Side-chain recognition between a nanobody and a DUF465 protein

The target is a DUF465 domain-containing protein from an Acidobacteriota bacterium, possibly just one domain of it.

Target sequence: MVPFRPGTPHQHCQADTARQGGGMATETQQLKNHLLQTDHGFRQLVEQHQELDTRLQVLAHQNYLSEMEQTEEVTLKKQKLQLKDQIQGILRRHRDPQTA

Starting nanobody sequence: QVQLVESGGSLVQPGGSLRLSCAASGRLSSSVTRGWFRQAPGKEREFVAAIRGSDGATNYADSAKGRFTLSRDNTKNTVYLQMNSLKPDDTAVYYCAASSDSTLSPSEDDYYYWGQGTQVTVSS

Folding the sequences together gives this model.
Amino acid sequence: MVPFRPGTPHQHCQADTARQGGGMATETQQLKNHLLQTDHGFRQLVEQHQELDTRLQVLAHQNYLSEMEQTEEVTLKKQKLQLKDQIQGILRRHRDPQTA
Amino acid sequence: QVQLVESGGSLVQPGGSLRLSCAASGRLSSSVTRGWFRQAPGKEREFVAAIRGSDGATNYADSAKGRFTLSRDNTKNTVYLQMNSLKPDDTAVYYCAASSDSTLSPSEDDYYYWGQGTQVTVSS
């Protein structure tokens, strides 16, 4: 199997002067920036993921975790993974709108 | 909301040095990972380096090890990439990105906030 070249997703023979004149952001980068600016739900998921990570960092730097804190740590790790899955799912749907 | 602004890209001679900056504005936690990626003309974007804001831990791509050093200033929510012993192969647009967590991931899929890029050109 031959790796697909990144320049070939645009199979049209377009002479796009904006793309030739400077650095190009990937379509995924542009999608992420767009959703963060325009989609409150997407922005909230990313912010919530950050909040859970912040709490986990506090727990990770403690010398001792109570039984309640140990349970909290496991719960937060699971919730963080669920949020990441949701974020990635939204991005996949927007990158392939024909499959949605 | 959150904006990342890169600065410091320039034309330098081989063997030269250059320092890139990435300042974050908005509600980006200073504890999350900030990464640098680069894309040369006609090539795929590649990971360069990442730094965790909470403790300063780093991850460098093999191409950067020994030549590039990340640092941070959490009071300015700014990350710096010191690039030494620059080679023509380092010519690229350099992008700053931020994750929503503290992993030092080399995968661009884990970074949600992106700057517009700054051009670095290494040529005589």

The site is largely helical. It combines polar and charged target residues, including Q29, K32, H49, Q50, D53, K80 and K84, with the hydrophobic L36, V46 and I87. The starting binder meets it mainly through CDR3, helped by CDR1 and the framework. Residues are numbered sequentially along each chain, not by an antibody scheme. All structures and binding outcomes here are computed predictions, and none comes from an assay. Each mutant is compared with its parent, the best design up to that point.

1. As a variant of the starting design, the mutant with S54->F, E108->Y and Y113->W is predicted to be a stronger binder. In CDR2, serine only grazes the target's Q57, whereas phenylalanine lies against Q57 and H61. In CDR3, Y108 keeps the backbone hydrogen bond to the target's K32, adds packing on M24, A25 and T28, and hydrogen-bonds to the A25 backbone. W113 rests on the target's V46, where tyrosine also reached L36. The added aromatic surface plausibly outweighs the lost salt bridge from binder D101 to target K80, though the credit cannot be divided. This mutant becomes the parent.

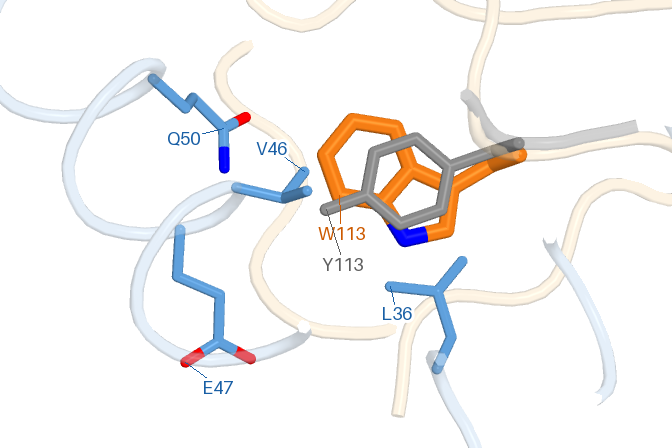
Y113->W is shown with target residues L36, V46, E47 and Q50, the old side chain in gray, the new in orange and the target's residues in blue. Each close-up shows one of several predicted models, with close polar atoms joined by dashes; a bond that most other predictions lack is treated as absent in the text.

2. Once F54->S, S100->T and S102->G are made, the binder is expected to grip the target more loosely than the parent does. Position 54 loses steady contact. In CDR3, T100 keeps the side-chain hydrogen bond to the target's H49 but not the backbone one, and G102 can hold the target's D53 only through its backbone. Any of these losses may contribute.

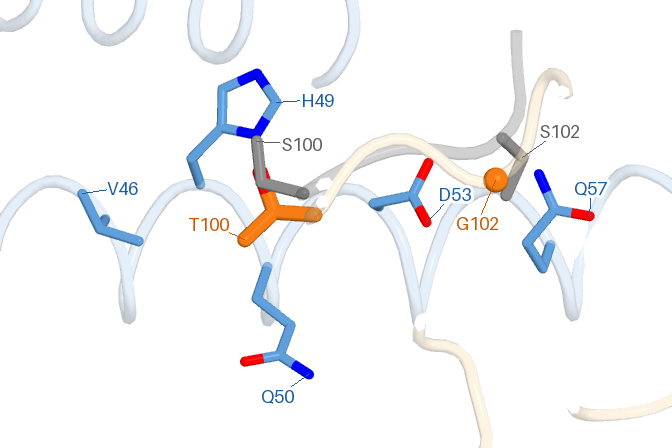
S100->T and S102->G are shown with target residues V46, H49, Q50, D53 and Q57.

3. The S100->V form of the binder grips the target less tightly in the model. Valine retains the backbone hydrogen bond and packing at the target's H49, but it has no hydroxyl for a side-chain bond and no longer touches Q50. The position appears to need a polar group.

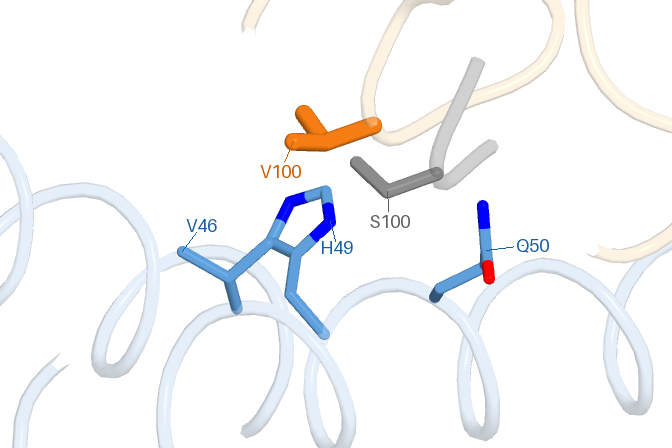
S100->V is shown with target residues V46, H49 and Q50.

4. If the binder undergoes D109->E, its complex with the target is predicted to form more readily. This CDR3 residue keeps its backbone hydrogen bond to the target's K32 and gains a salt bridge with the target's R95. The charge is unchanged, so the likely advantage is reach: an extra methylene carries the carboxylate to the arginine. E109 is carried forward.

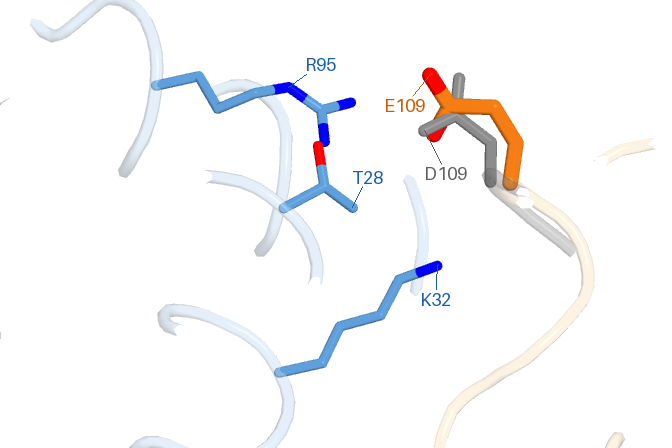
D109->E is shown with target residues T28, K32 and R95.

5. With Y108->V, Y112->D and W113->M, computed binding comes out far weaker than for the parent. These CDR3 aromatics cover much of the site in the parent, notably Y112, which lies on the target's K32, F42, V46 and I87 and hydrogen-bonds to Q88. The mutant cannot be placed reliably, so its contacts are unknown. Removing the rings and offering a carboxylate to a largely hydrophobic patch is probably costly.

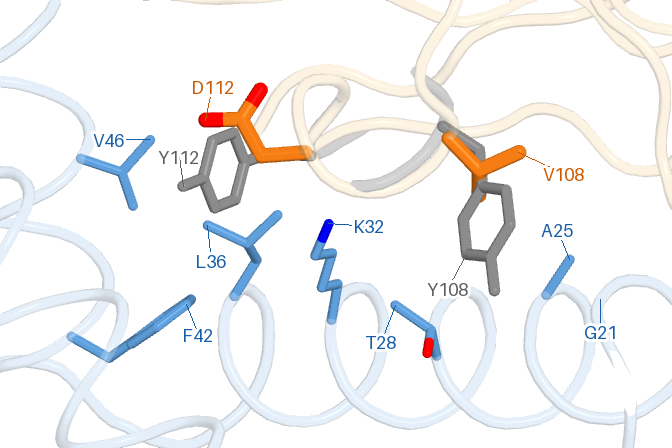
Y112->D and Y108->V are overlaid on the parent's pose, with target residues including A25, T28, K32, F42 and V46.

6. For the L28->D mutant, predicted binding deteriorates sharply. The CDR1 leucine only brushes the target's Q50. Aspartate gains a backbone hydrogen bond there, but the binder's neighboring S29 loses its hold on Q50, and binder D101 comes close to the like-charged target D53 while pairing with K80. The charge may unsettle the loop, although these shifts hardly explain so large a loss.

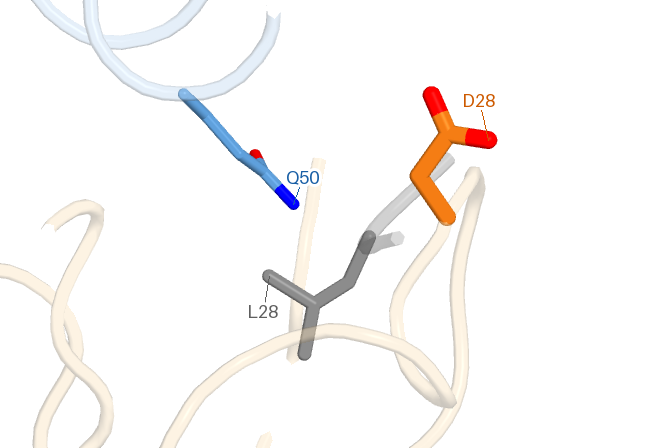
L28->D is shown with target residue Q50.

7. As a variant of the parent, the mutant with F54->S, Y108->E and W113->Y is a far weaker binder in the prediction. Restoring these starting residues gives up packing on the target's Q57, V58 and H61 at one end of the site and on A25 and T28 at the other. Framework contacts with the target's G21 and G22 also go. Y113 covers the target's L36 and V46 as tryptophan does, so the other positions are the likelier causes.

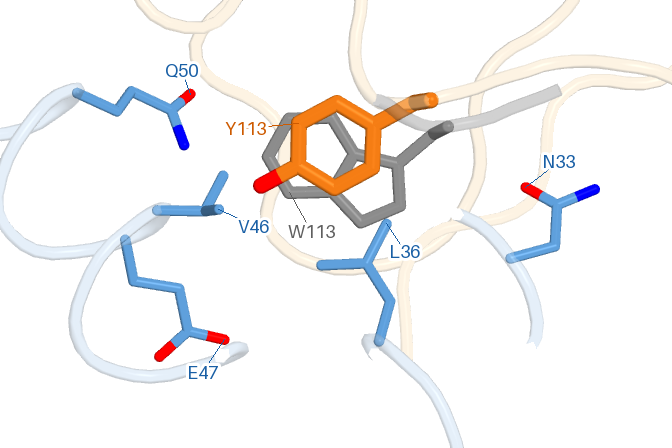
W113->Y is shown with target residues N33, L36, V46, E47 and Q50.

8. Once P106->T is made, the binder is expected to grip the target about as tightly as the parent does. Neither residue makes steady contact from this CDR3 position, and the loop seems not to depend on proline's rigidity. The parent is retained.

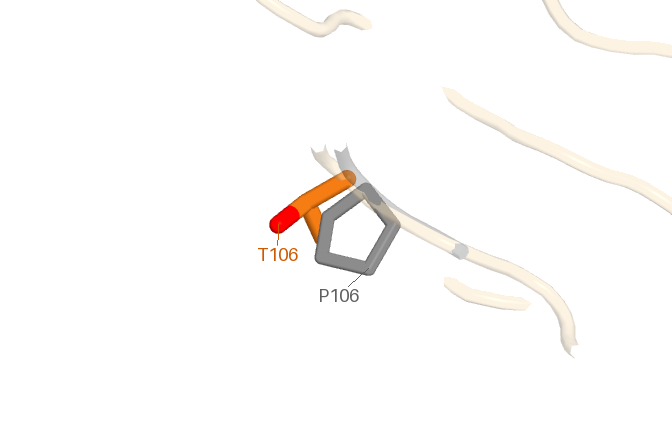
P106->T is shown, with no target residue near enough to draw.

9. The form carrying L28->I and A57->S is predicted to grip the target more tightly. Isoleucine in CDR1, like leucine, only skims the target's Q50, and the binder's position 57 in CDR2 has no steady contact before or after. The contacts do not explain the gain, and neither mutation is tested alone. Both pass into the new parent.

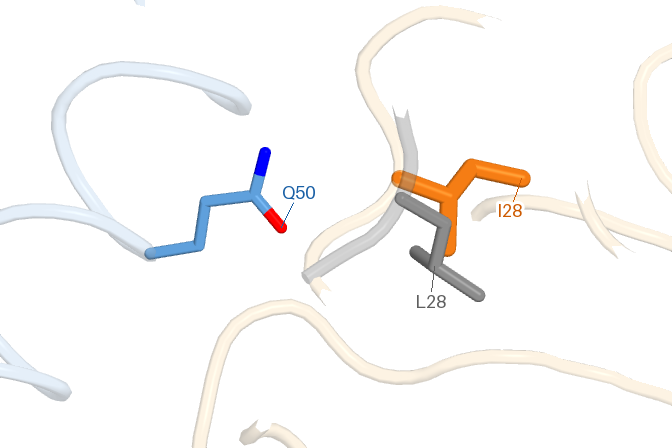
L28->I is shown with target residue Q50.

10. If the binder undergoes F54->S, S100->T and W113->Y, its modelled complex forms less readily. S54 hydrogen-bonds to the target's Q57 but gives up the ring's packing across Q57, V58 and H61. T100 keeps the side-chain bond to the target's H49, loses the backbone bond and touches V46, while Y113 still covers L36 and V46. The missing phenylalanine is the most evident deficit, though it is not isolated here.

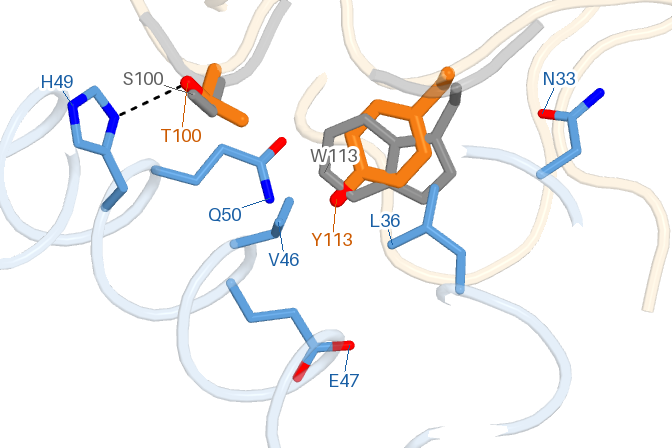
S100->T and W113->Y are shown with target residues including L36, V46, H49 and Q50.

11. With S100->T alone, predicted binding comes out about equal to the parent's. Threonine preserves serine's hydrogen bonding to the target's H49 and adds packing on V46 and Q50. Since the similarly shaped valine fares worse, the hydroxyl seems to be what counts. The parent keeps serine.

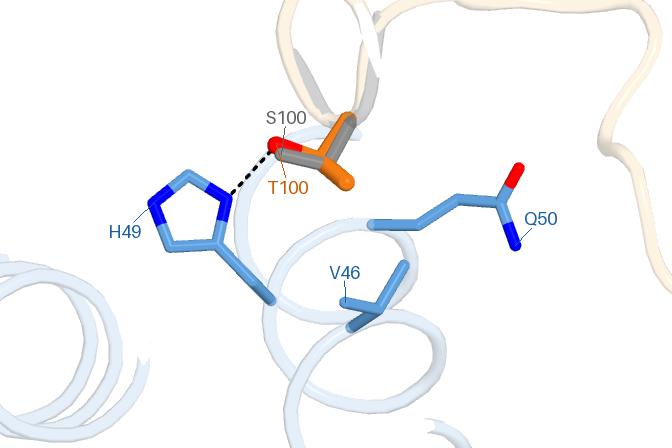
S100->T is shown with target residues V46, H49 and Q50.

12. For the D101->Q mutant, computed binding persists essentially unchanged. Glutamine sits against the target's H49 and D53 just as aspartate does, which suggests that this CDR3 position needs no negative charge. The parent stays as it is.

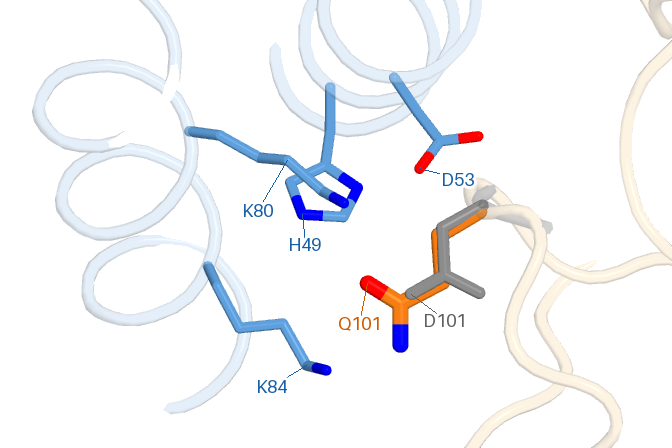
D101->Q is shown with target residues H49, D53, K80 and K84.

13. As a variant of the parent, the mutant with R52->Y and S100->H is predicted to be a much weaker binder. In the parent, R52 of CDR2 makes only glancing contact with the target's Q57, while S100 fits against H49. No dependable arrangement emerges for the mutant. An imidazole may be too bulky where a small hydroxyl serves, but the loss of arginine could also be responsible.

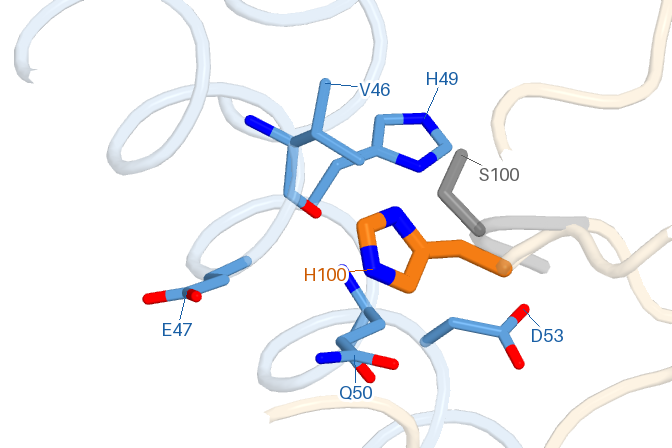
S100->H is overlaid on the parent's pose, with target residues V46, E47, H49, Q50 and D53.

14. Once Y111->W is made, the binder is expected to grip the target far more loosely than the parent does. Either residue contacts the target only through a backbone hydrogen bond to K32. Yet the framework's Q39 and R45 lose contacts with the target's G22, A25 and T26, and new salt bridges from binder R27 and D101 to target E51 and K80 do not compensate. The larger ring may alter how CDR3 sits on the nanobody, shifting the whole interface.

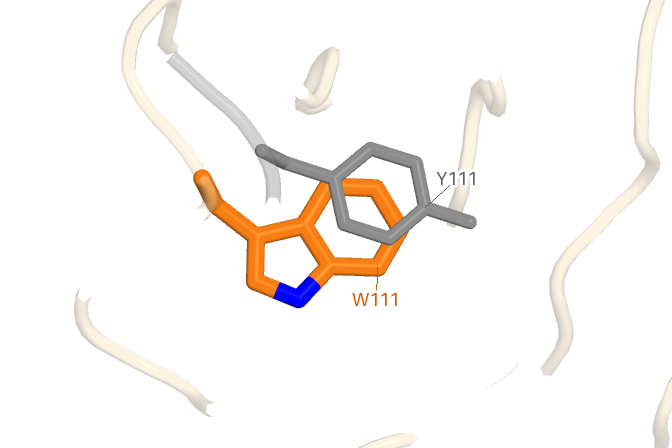
Y111->W is shown, with no target residue near enough to draw.

15. The F54->E form of the binder grips the target less tightly in the prediction. Glutamate only just reaches the target's H61, abandoning the surface that phenylalanine covers across Q57, V58 and H61. This single mutation supports the inference from the serine mutants that a broad nonpolar face suits this patch.

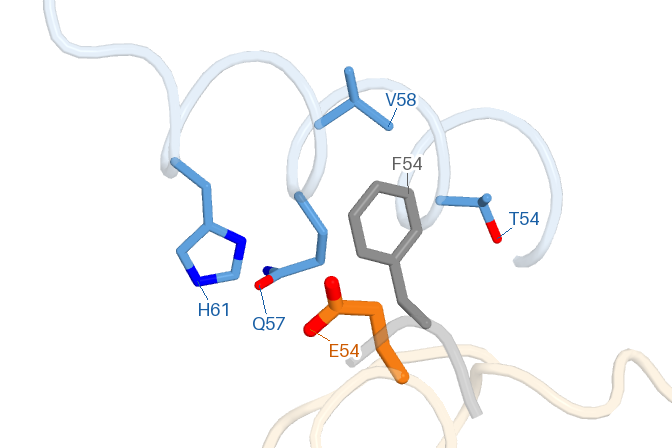
F54->E is shown with target residues T54, Q57, V58 and H61.

16. If the binder undergoes D101->K, its complex is predicted to form far less readily. Aspartate rests against the target's H49 and D53, whereas the lysine mutant has no trustworthy placement. Lysine might seem a good partner for D53, but the target's K80 and K84 are also close. Repulsion from them would explain why aspartate and neutral glutamine are tolerated and lysine is not.

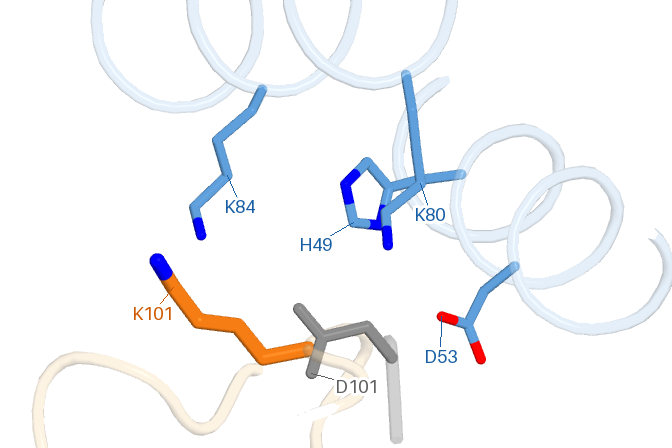
D101->K is overlaid on the parent's pose, with target residues H49, D53, K80 and K84.

17. With Y108->L and Y112->D, modelled binding comes out far weaker than for the parent. The mutations remove the rings that cover the target's M24, A25 and T28 and its K32, F42, V46 and I87, and the new contacts cannot be assigned with confidence. Retaining W113 does not rescue the binder. Y112->D, shared with mutant 5, is a natural suspect, but position 108 changes in both.

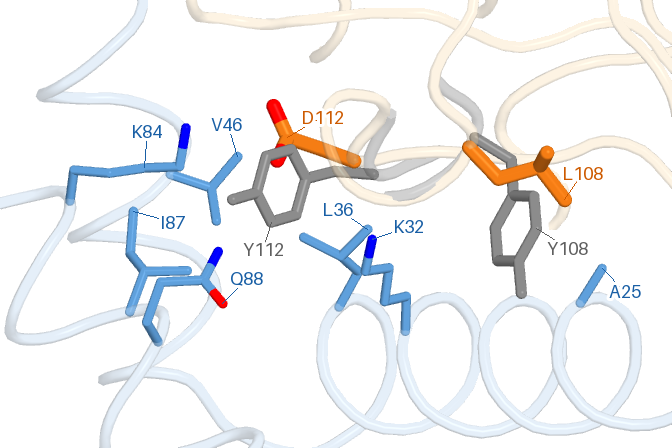
Y112->D and Y108->L are overlaid on the parent's pose, with target residues including A25, K32, V46, I87 and Q88.

18. For the mutant with F54->S, Y108->E and W113->Y, now made in a parent carrying I28 and S57, predicted binding again deteriorates sharply. Packing around the target's H61 and A25 disappears, along with framework contacts to G21, G22 and T26. Binder D101 regains its salt bridge with target K80, to no avail. Mutant 10, which keeps Y108, suffers less, hinting that this tyrosine helps seat the neighboring framework.

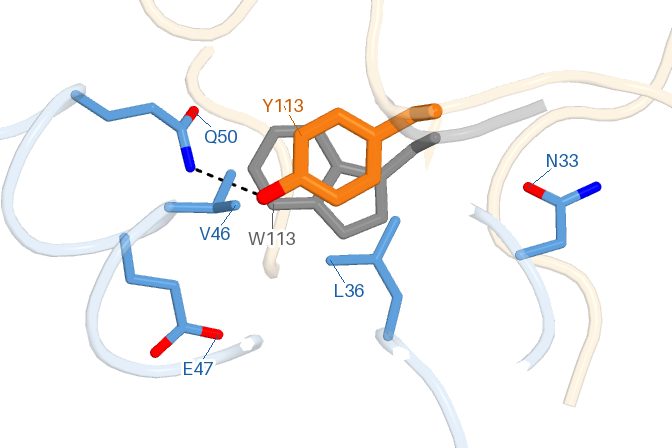
W113->Y is shown with target residues N33, L36, V46, E47 and Q50.

The best design overall is mutant 9, which carries L28->I, S54->F, A57->S, E108->Y, D109->E and Y113->W. It is predicted to bind far better than the starting nanobody, and its interface is modelled with confidence.

Final sequence: QVQLVESGGSLVQPGGSLRLSCAASGRISSSVTRGWFRQAPGKEREFVAAIRGFDGSTNYADSAKGRFTLSRDNTKNTVYLQMNSLKPDDTAVYYCAASSDSTLSPSYEDYYWWGQGTQVTVSS

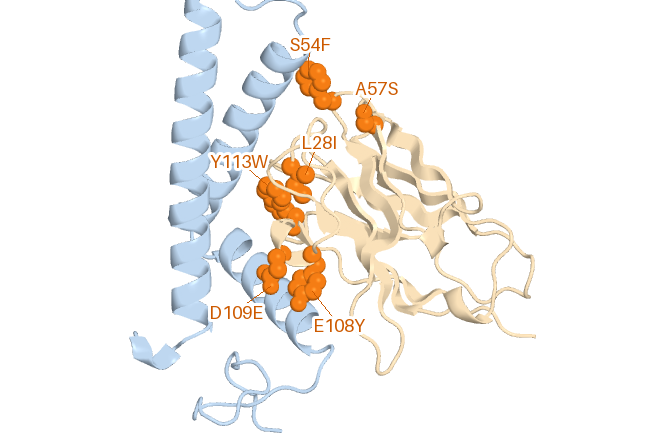
The final complex is shown with the target in pale blue, the binder in pale orange and the side chains that differ from the start as orange spheres.

The predictions favor a binder that spreads aromatic side chains over this target's helices: F54 on the target's Q57, V58 and H61, Y108 on M24, A25 and T28, and Y112 on the patch around F42, V46 and I87. Of these, only F54 is tested alone. Binder position 113 covers the target's L36 and V46 with either tryptophan or tyrosine. Among polar contacts, they favor a small hydroxyl residue at binder position 100 for the target's H49, and glutamate at 109 to reach the target's R95. The favored design also keeps binder D110 paired with target K84, the framework seated along the target's G21 to Q29, and the unexplained combination of binder I28 and S57.

The predictions disfavor stripping away those aromatic rings, as well as aspartate at binder position 28, valine at 100, lysine at 101 and tryptophan at 111. A new salt bridge is not enough in itself: pairing binder D101 with target K80 repeatedly accompanies weaker predicted binding when contacts elsewhere are lost.